# Fitting a nanobody to an FeS cluster biogenesis protein

The target is an FeS cluster biogenesis domain-containing protein from a Bacteroidales bacterium.

Target sequence: MENHSTKTGGFRVSDQAAEKFKEIIDSMEERPAGVRIYNASGCCGASVQMELAEGLRPGEMEVDVEGVPFFVASDFLPELSPVTIDFTDGGFRLLGFHKSEGCCGGH

Starting nanobody (VHH): QVQLVESGGGLVQAGGSLRLSCAVSGRTDSIKGFGWFRQAPGKEREFVATIAWSSTYKLYADSVKGRFTISRDTAKNMVFLQMNSLKIEDTALYYCAVAPKGKIFRLHQPEGYDYWGQGTQVTVSS

Computed backbone of the complex, before any changes:
Amino acid sequence: MENHSTKTGGFRVSDQAAEKFKEIIDSMEERPAGVRIYNASGCCGASVQMELAEGLRPGEMEVDVEGVPFFVASDFLPELSPVTIDFTDGGFRLLGFHKSEGCCGGH
Amino acid sequence: QVQLVESGGGLVQAGGSLRLSCAVSGRTDSIKGFGWFRQAPGKEREFVATIAWSSTYKLYADSVKGRFTISRDTAKNMVFLQMNSLKIEDTALYYCAVAPKGKIFRLHQPEGYDYWGQGTQVTVSS
Repeated sequence: MENHSTKTGGFRVSDQAAEKFKEIIDSMEERPAGVRIYNASGCCGASVQMELAEGLRPGEMEVDVEGVPFFVASDFLPELSPVTIDFTDGGFRLLGFHKSEGCCGGH
Repeated sequence: QVQLVESGGGLVQAGGSLRLSCAVSGRTDSIKGFGWFRQAPGKEREFVATIAWSSTYKLYADSVKGRFTISRDTAKNMVFLQMNSLKIEDTALYYCAVAPKGKIFRLHQPEGYDYWGQGTQVTVSS
């Protein structure tokens, strides 16, 4: 019995955002492997961040969403389940992500 | 340690054109993105356009798309903003800004930029 069976990997990417990610990736002189999504932890300033990825790092999973390769730490991927990544008014937005009220947690 | 000087602003009638220039000097080896922002009196600074240093990727605010064109001259460390079909709403102080390596997903936000020019005034009259 497969004990790591999971739902689809969770987060969504709008058509507009997918198109923009592909445009950025294709515009680079050295084409990146995809987009990394990570939690930029900090006291009262933690937020979900994105960067271009050269490839998979230890502890990450590669997830293809709307034809865009994403790299996300395995322990962070479930937290992105309610998230939709959109692109509006010249910028990317991550809809549906909520941080806990305890922003400076040492635990 | 980076200096930016904008020029090319002025008074122009609605429907007209202007070309803004931004000269970048100092330690430029870590700069990977250029941006234009603007601020009208009583409003927050807003994104206008950006171009990635090492690529032809360009991004525009919806309010200027199709009318403004960002470009650069890499050899001269210069960035330009061609503004066509100007509207009264385009009246603002226009700032050039530069961003360090790796901030390509944040170039539409002022927080993505470390160095800013003093601005050049664009006034569009009816």

The site on the target spans a helix (K20, F21, E23, I24, S27), strands (V35, V48 to L52, F87, G91, F92, L94) and loops (M28, E29, S47, D89, G90). Residues are numbered sequentially along each chain, not by an antibody scheme.

All structures and effects on binding here are computed predictions, not measurements. Each design adds nanobody mutations to the best design so far and is compared with it. The starting nanobody has no reliable modelled position on the target, so there are no initial contacts to describe.

## The CDR2 and CDR3 loops

Design 1. Do S55T, Y57P and L59R in CDR2, with I104Q in CDR3, weaken binding?

Prediction: Yes, they do. Proline restricts the backbone and two hydrophobic side chains turn polar, but without a dependable pose the cause stays open.

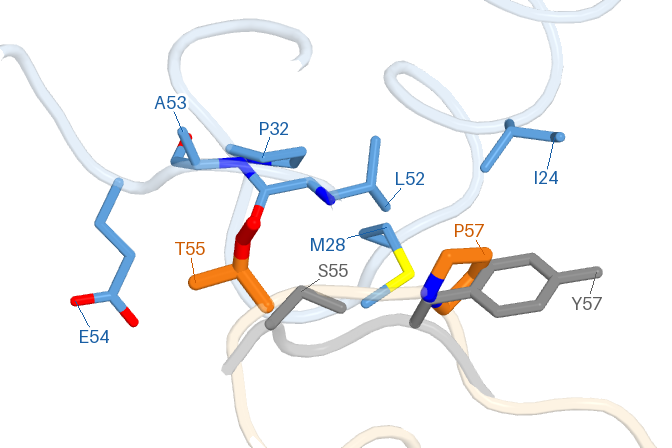
Y57P and S55T near target I24, M28 and L52, with the old binder overlaid on the new pose, old side chains gray, new ones orange and target residues blue. In every panel, a dashed line is a polar contact in that particular model; the discussion ignores those that don't recur across predictions.

Design 2. Is the CDR2 variant S55H a tighter or a looser binder?

Prediction: Looser. An imidazole ring replaces a small hydroxyl, and no trustworthy contacts explain the loss.

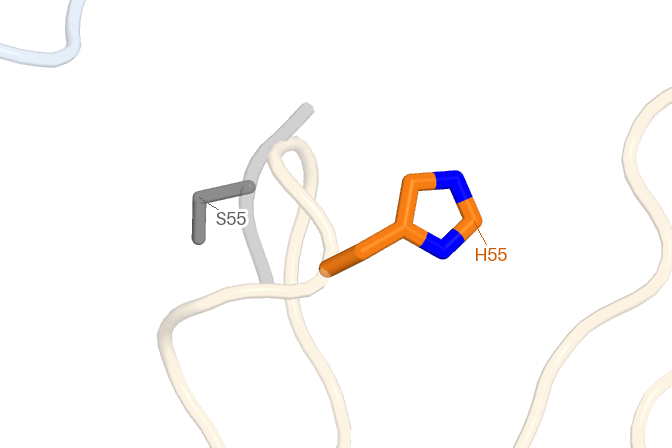
S55H, with the old binder overlaid on the new pose and no target residue near enough to draw.

Design 3. Suppose CDR2 carries S54K, T56N and Y57S, and CDR3 carries I104S. Is this a poorer binder?

Prediction: Yes, a poorer one. Two bulky side chains shrink to serine, which may remove useful packing surface, though the placement remains uncertain.

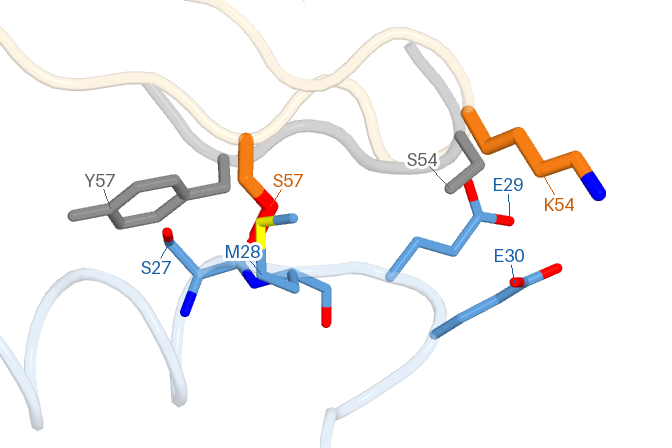
Y57S and S54K near target S27, M28, E29 and E30, with the old binder overlaid on the new pose.

Design 4. True or false: I104L in CDR3 boosts affinity.

Prediction: False; affinity goes down. The pose is unresolved, but leucine matches isoleucine in size and differs in branching, so shape may matter here.

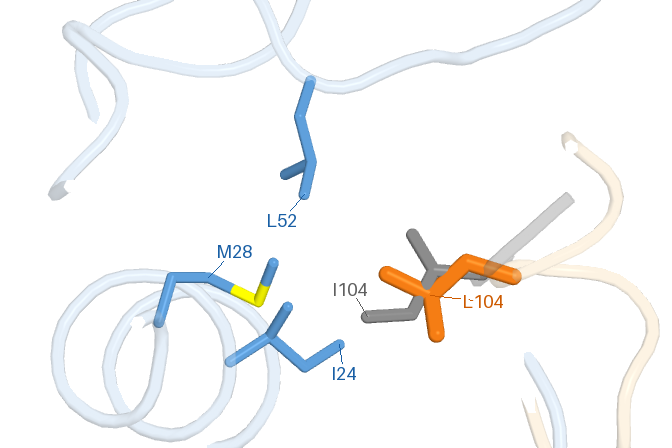
I104L beside target I24, M28 and L52.

Design 5. Do S54K in CDR2 and F105L in CDR3 weaken binding?

Prediction: No, binding looks unaffected. Adding a positive charge and trading a ring for leucine leaves the placement unsettled, and the pair is not kept.

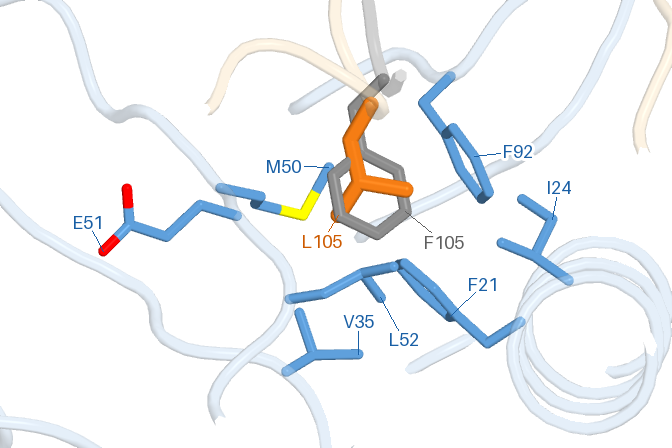
F105L among target F21, I24, M50, L52 and F92.

Design 6. With Y57D in CDR2 and F105M in CDR3, is binding tighter or looser?

Prediction: Looser. Two aromatic rings give way to an acid and a flexible chain, with no reliable contacts to show which matters.

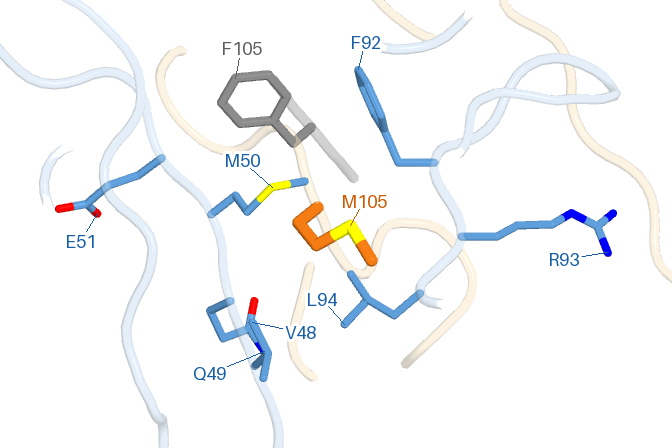
F105M near target V48, M50, F92 and L94.

Design 7. Suppose S54F and Y57L in CDR2 join I104T and R106H in CDR3. Does binding suffer?

Prediction: Yes, it does. The model again cannot place the nanobody with confidence, leaving the loss unexplained. The start remains the best design so far.

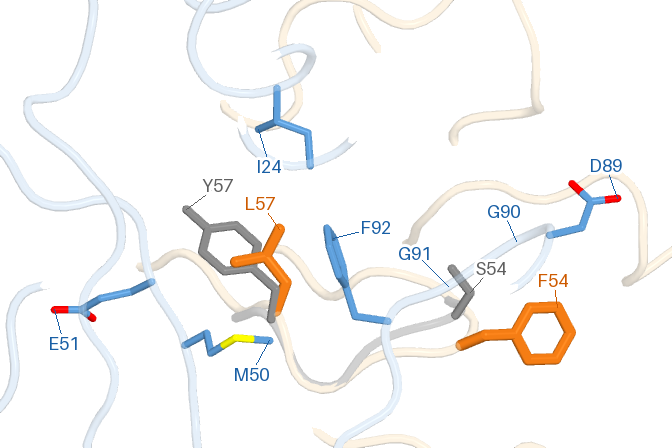
Y57L and S54F with target I24, M50, D89 and F92, the old binder overlaid on the new pose.

## The target's helix and adjoining loop

Design 8. True or false: S54R in CDR2 raises affinity.

Prediction: True, affinity goes up. A credible pose now emerges, in which binder R54 lies against target E29, forming a salt bridge and a hydrogen bond between their backbones. Lysine here brings no gain in designs 3 and 5, so arginine's reach and broad charged tip may count beyond charge alone, although those designs carry other mutations. S54R is carried forward.

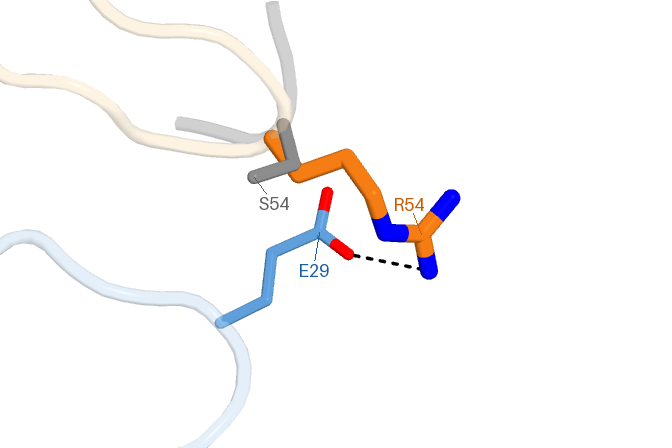
S54R beside target E29.

Design 9. Does Y57R in CDR2 weaken binding?

Prediction: Yes, sharply. Binder Y57 rests on E23 and I24 of the target helix, whereas with arginine the pose becomes unreliable. Arginine may cover I24 less well while bringing positive charge near target K20.

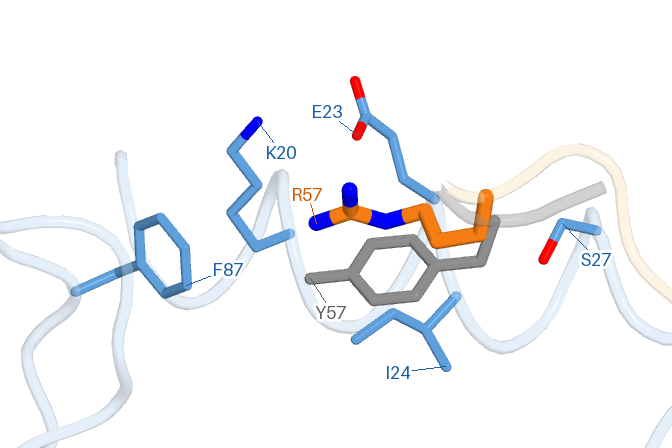
Y57R near target K20, E23, I24, S27 and F87.

## The target's strands and their surroundings

Design 10. Do G102P and K103D in CDR3 make a tighter or a looser binder?

Prediction: Tighter. Binder G102 grazes target M50, while K103 has no lasting contact. Afterward, that light touch passes to D103. Framework residue D62 also gains a hydrogen bond to the backbone of target D89, despite bringing two acids close. Proline may stiffen the loop helpfully, but neither mutation is tested alone. Both are carried forward.

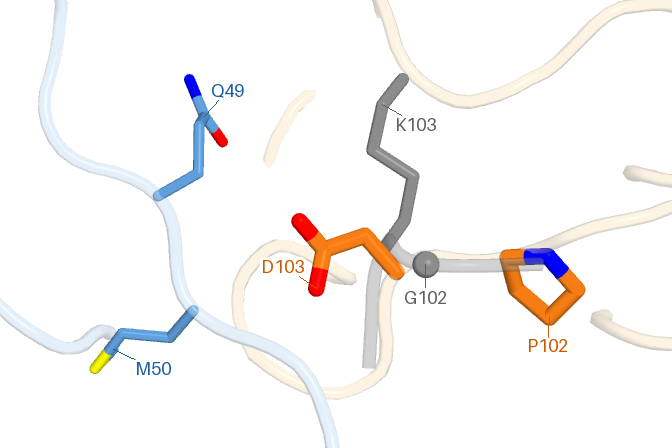
K103D and G102P near target Q49 and M50.

Design 11. Suppose CDR2 takes S55N, T56N, Y57T and L59E. Is the nanobody a poorer binder?

Prediction: No, about as good as before. Binder position 55 swaps packing against target M28 for a hydrogen bond to S27, while 56 loses its backbone bond to that serine. Position 57 leaves target K20, E23 and I24 and only brushes S27, and binder F105 also loses I24.

In return, binder E59 forms a salt bridge with target K20 while keeping leucine's contacts with F87 and G90. Binder Y60 and D62 add backbone hydrogen bonds to target G90 and D89, respectively. The polar gains may offset the lost packing, and the set is not kept.

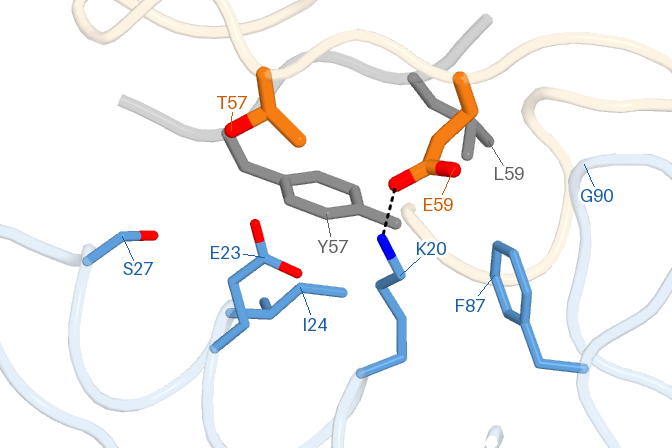
L59E and Y57T near target K20, S27, F87 and G90.

Design 12. True or false: R106I in CDR3 improves affinity.

Prediction: False; affinity drops. Binder R106 only skims target Q49, and isoleucine finds no stable partner. So small a contact change does not readily explain the loss.

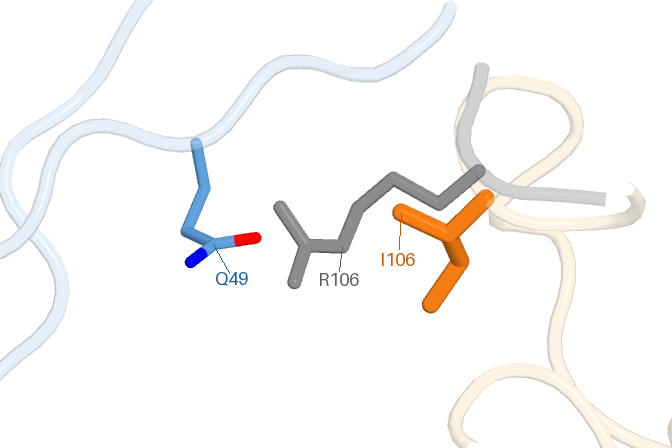
R106I near target Q49.

Design 13. Do I104L and R106L in CDR3 weaken binding?

Prediction: Yes, greatly. Binder I104 nestles against target I24 and L52, and R106 brushes target Q49. With two leucines, no convincing pose remains. This echoes designs 4 and 12, though each mutation's share is unknown.

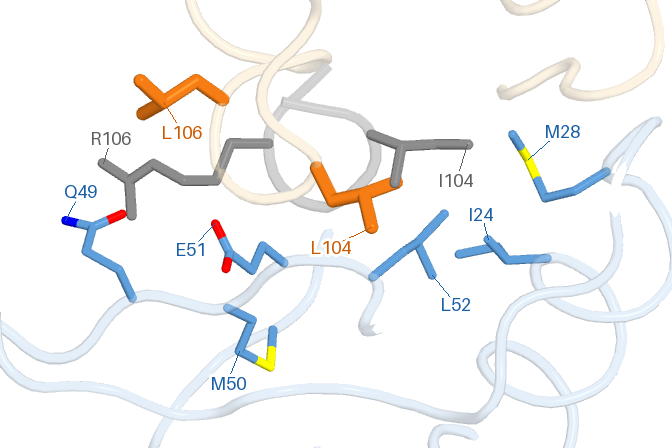
I104L and R106L near target I24, Q49 and L52, with the variant overlaid on the earlier pose.

## The hydrophobic patch between helix and strands

Design 14. Is the CDR3 variant F105Y a tighter or a looser binder?

Prediction: Far looser. Binder F105 sits among target F21, I24, V35, M50, E51, L52 and F92, and adding a hydroxyl leaves the pose in doubt. A likely reason is the cost of burying a polar group in mostly oily surroundings.

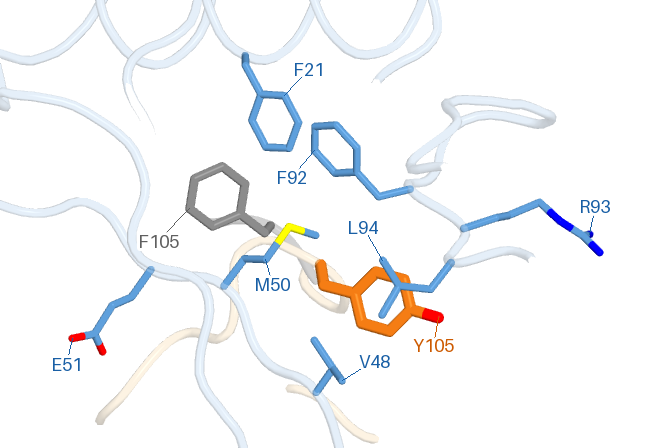
F105Y near target F21, V48, M50, F92 and L94.

Design 15. Suppose Y57F in CDR2 comes with F105L, R106A and H108G in CDR3. Does binding get poorer?

Prediction: Yes, it does. The pose shifts. Binder F57 keeps target E23 and I24 but loses K20, and L105 leaves the helix to lie against target V48, Q49, M50, F92 and L94. Binder I104 trades target I24 for packing and a backbone hydrogen bond with M50, while binder D103 meets target Q49.

The shortened A106 and G108 lose their contacts with target Q49 and G91, which may outweigh those gains. The set is dropped.

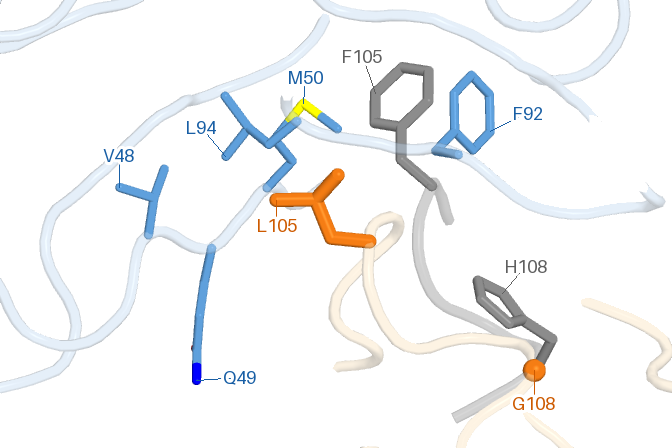
F105L and H108G near target V48, M50, F92 and L94, with the old binder overlaid on the new pose.

Design 16. True or false: S30E in CDR1, Y57F in CDR2, and F105L and H108T in CDR3 boost affinity.

Prediction: True, by a large margin. Binder F57 keeps tyrosine's contacts with target K20, E23 and I24, and T108 keeps histidine's with target G91. L105 exchanges phenylalanine's surroundings for target V48, M50 and L94, while binder W53 gains target I24, M28 and L52. Binder position 30 has no persistent contact before or after.

Some contacts go: binder L59 leaves target G90, I104 leaves target I24, and D62 loses its hydrogen bond to target D89.

Design 15 shares Y57F and F105L, so that pair does not guarantee a gain. The difference lies in some mix of E30, T108 and retaining R106. All four mutations are kept.

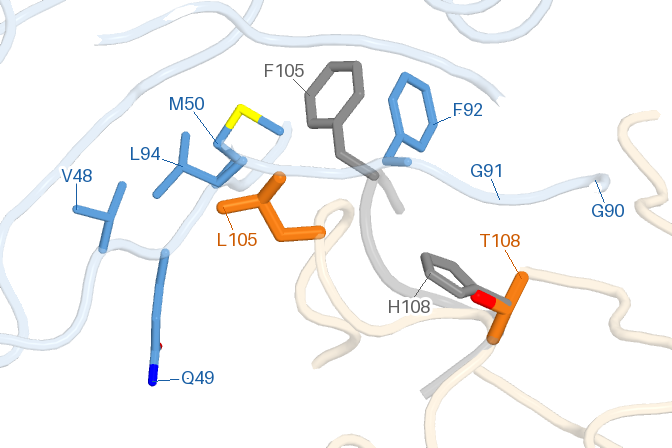
F105L and H108T near target V48, M50, G91 and L94, with the old binder overlaid on the new pose.

## The whole interface

Design 16 is the best overall, with a confidently modelled interface and far better predicted binding than the start. It carries S30E, S54R, Y57F, G102P, K103D, F105L and H108T.

Final sequence: QVQLVESGGGLVQAGGSLRLSCAVSGRTDEIKGFGWFRQAPGKEREFVATIAWRSTFKLYADSVKGRFTISRDTAKNMVFLQMNSLKIEDTALYYCAVAPKPDILRLTQPEGYDYWGQGTQVTVSS

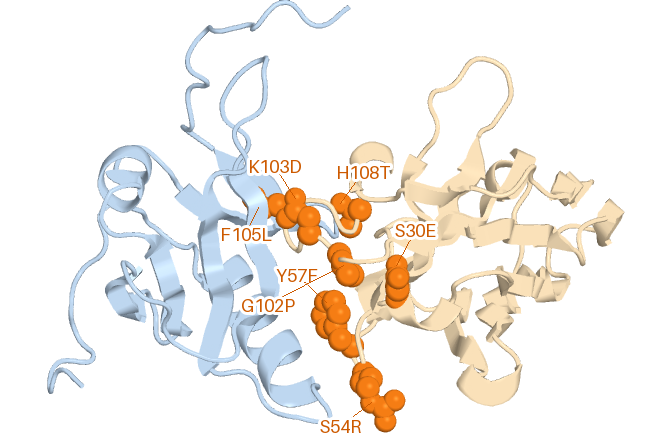
The final complex, with the target pale blue, the binder pale orange and side chains that differ from the start as orange spheres.

In CDR2, the predictions favor arginine at 54 facing target E29, the only gain traced to a single mutation. Aromatic side chains at binder 53 and 57 cover the target helix around I24. Binder T56 bonds to the backbone of target S27, and L59 leans on target F87.

In CDR3, they favor hydrophobic side chains at 104 and 105. Binder I104 fits among target F21, M50, E51, L52 and F92 and pairs with M50's backbone, while L105, in this combination, covers target V48, M50 and L94. Around them, binder P102 may shape the loop, D103 and R106 hydrogen bond to the target backbone at M50 and V48, and T108 rests on target G91.

The predictions argue against histidine at binder 55, arginine at 57 and tyrosine at 105, and against replacing I104 or R106. Even conservative-looking swaps can be expected to cost affinity at this hydrophobic patch.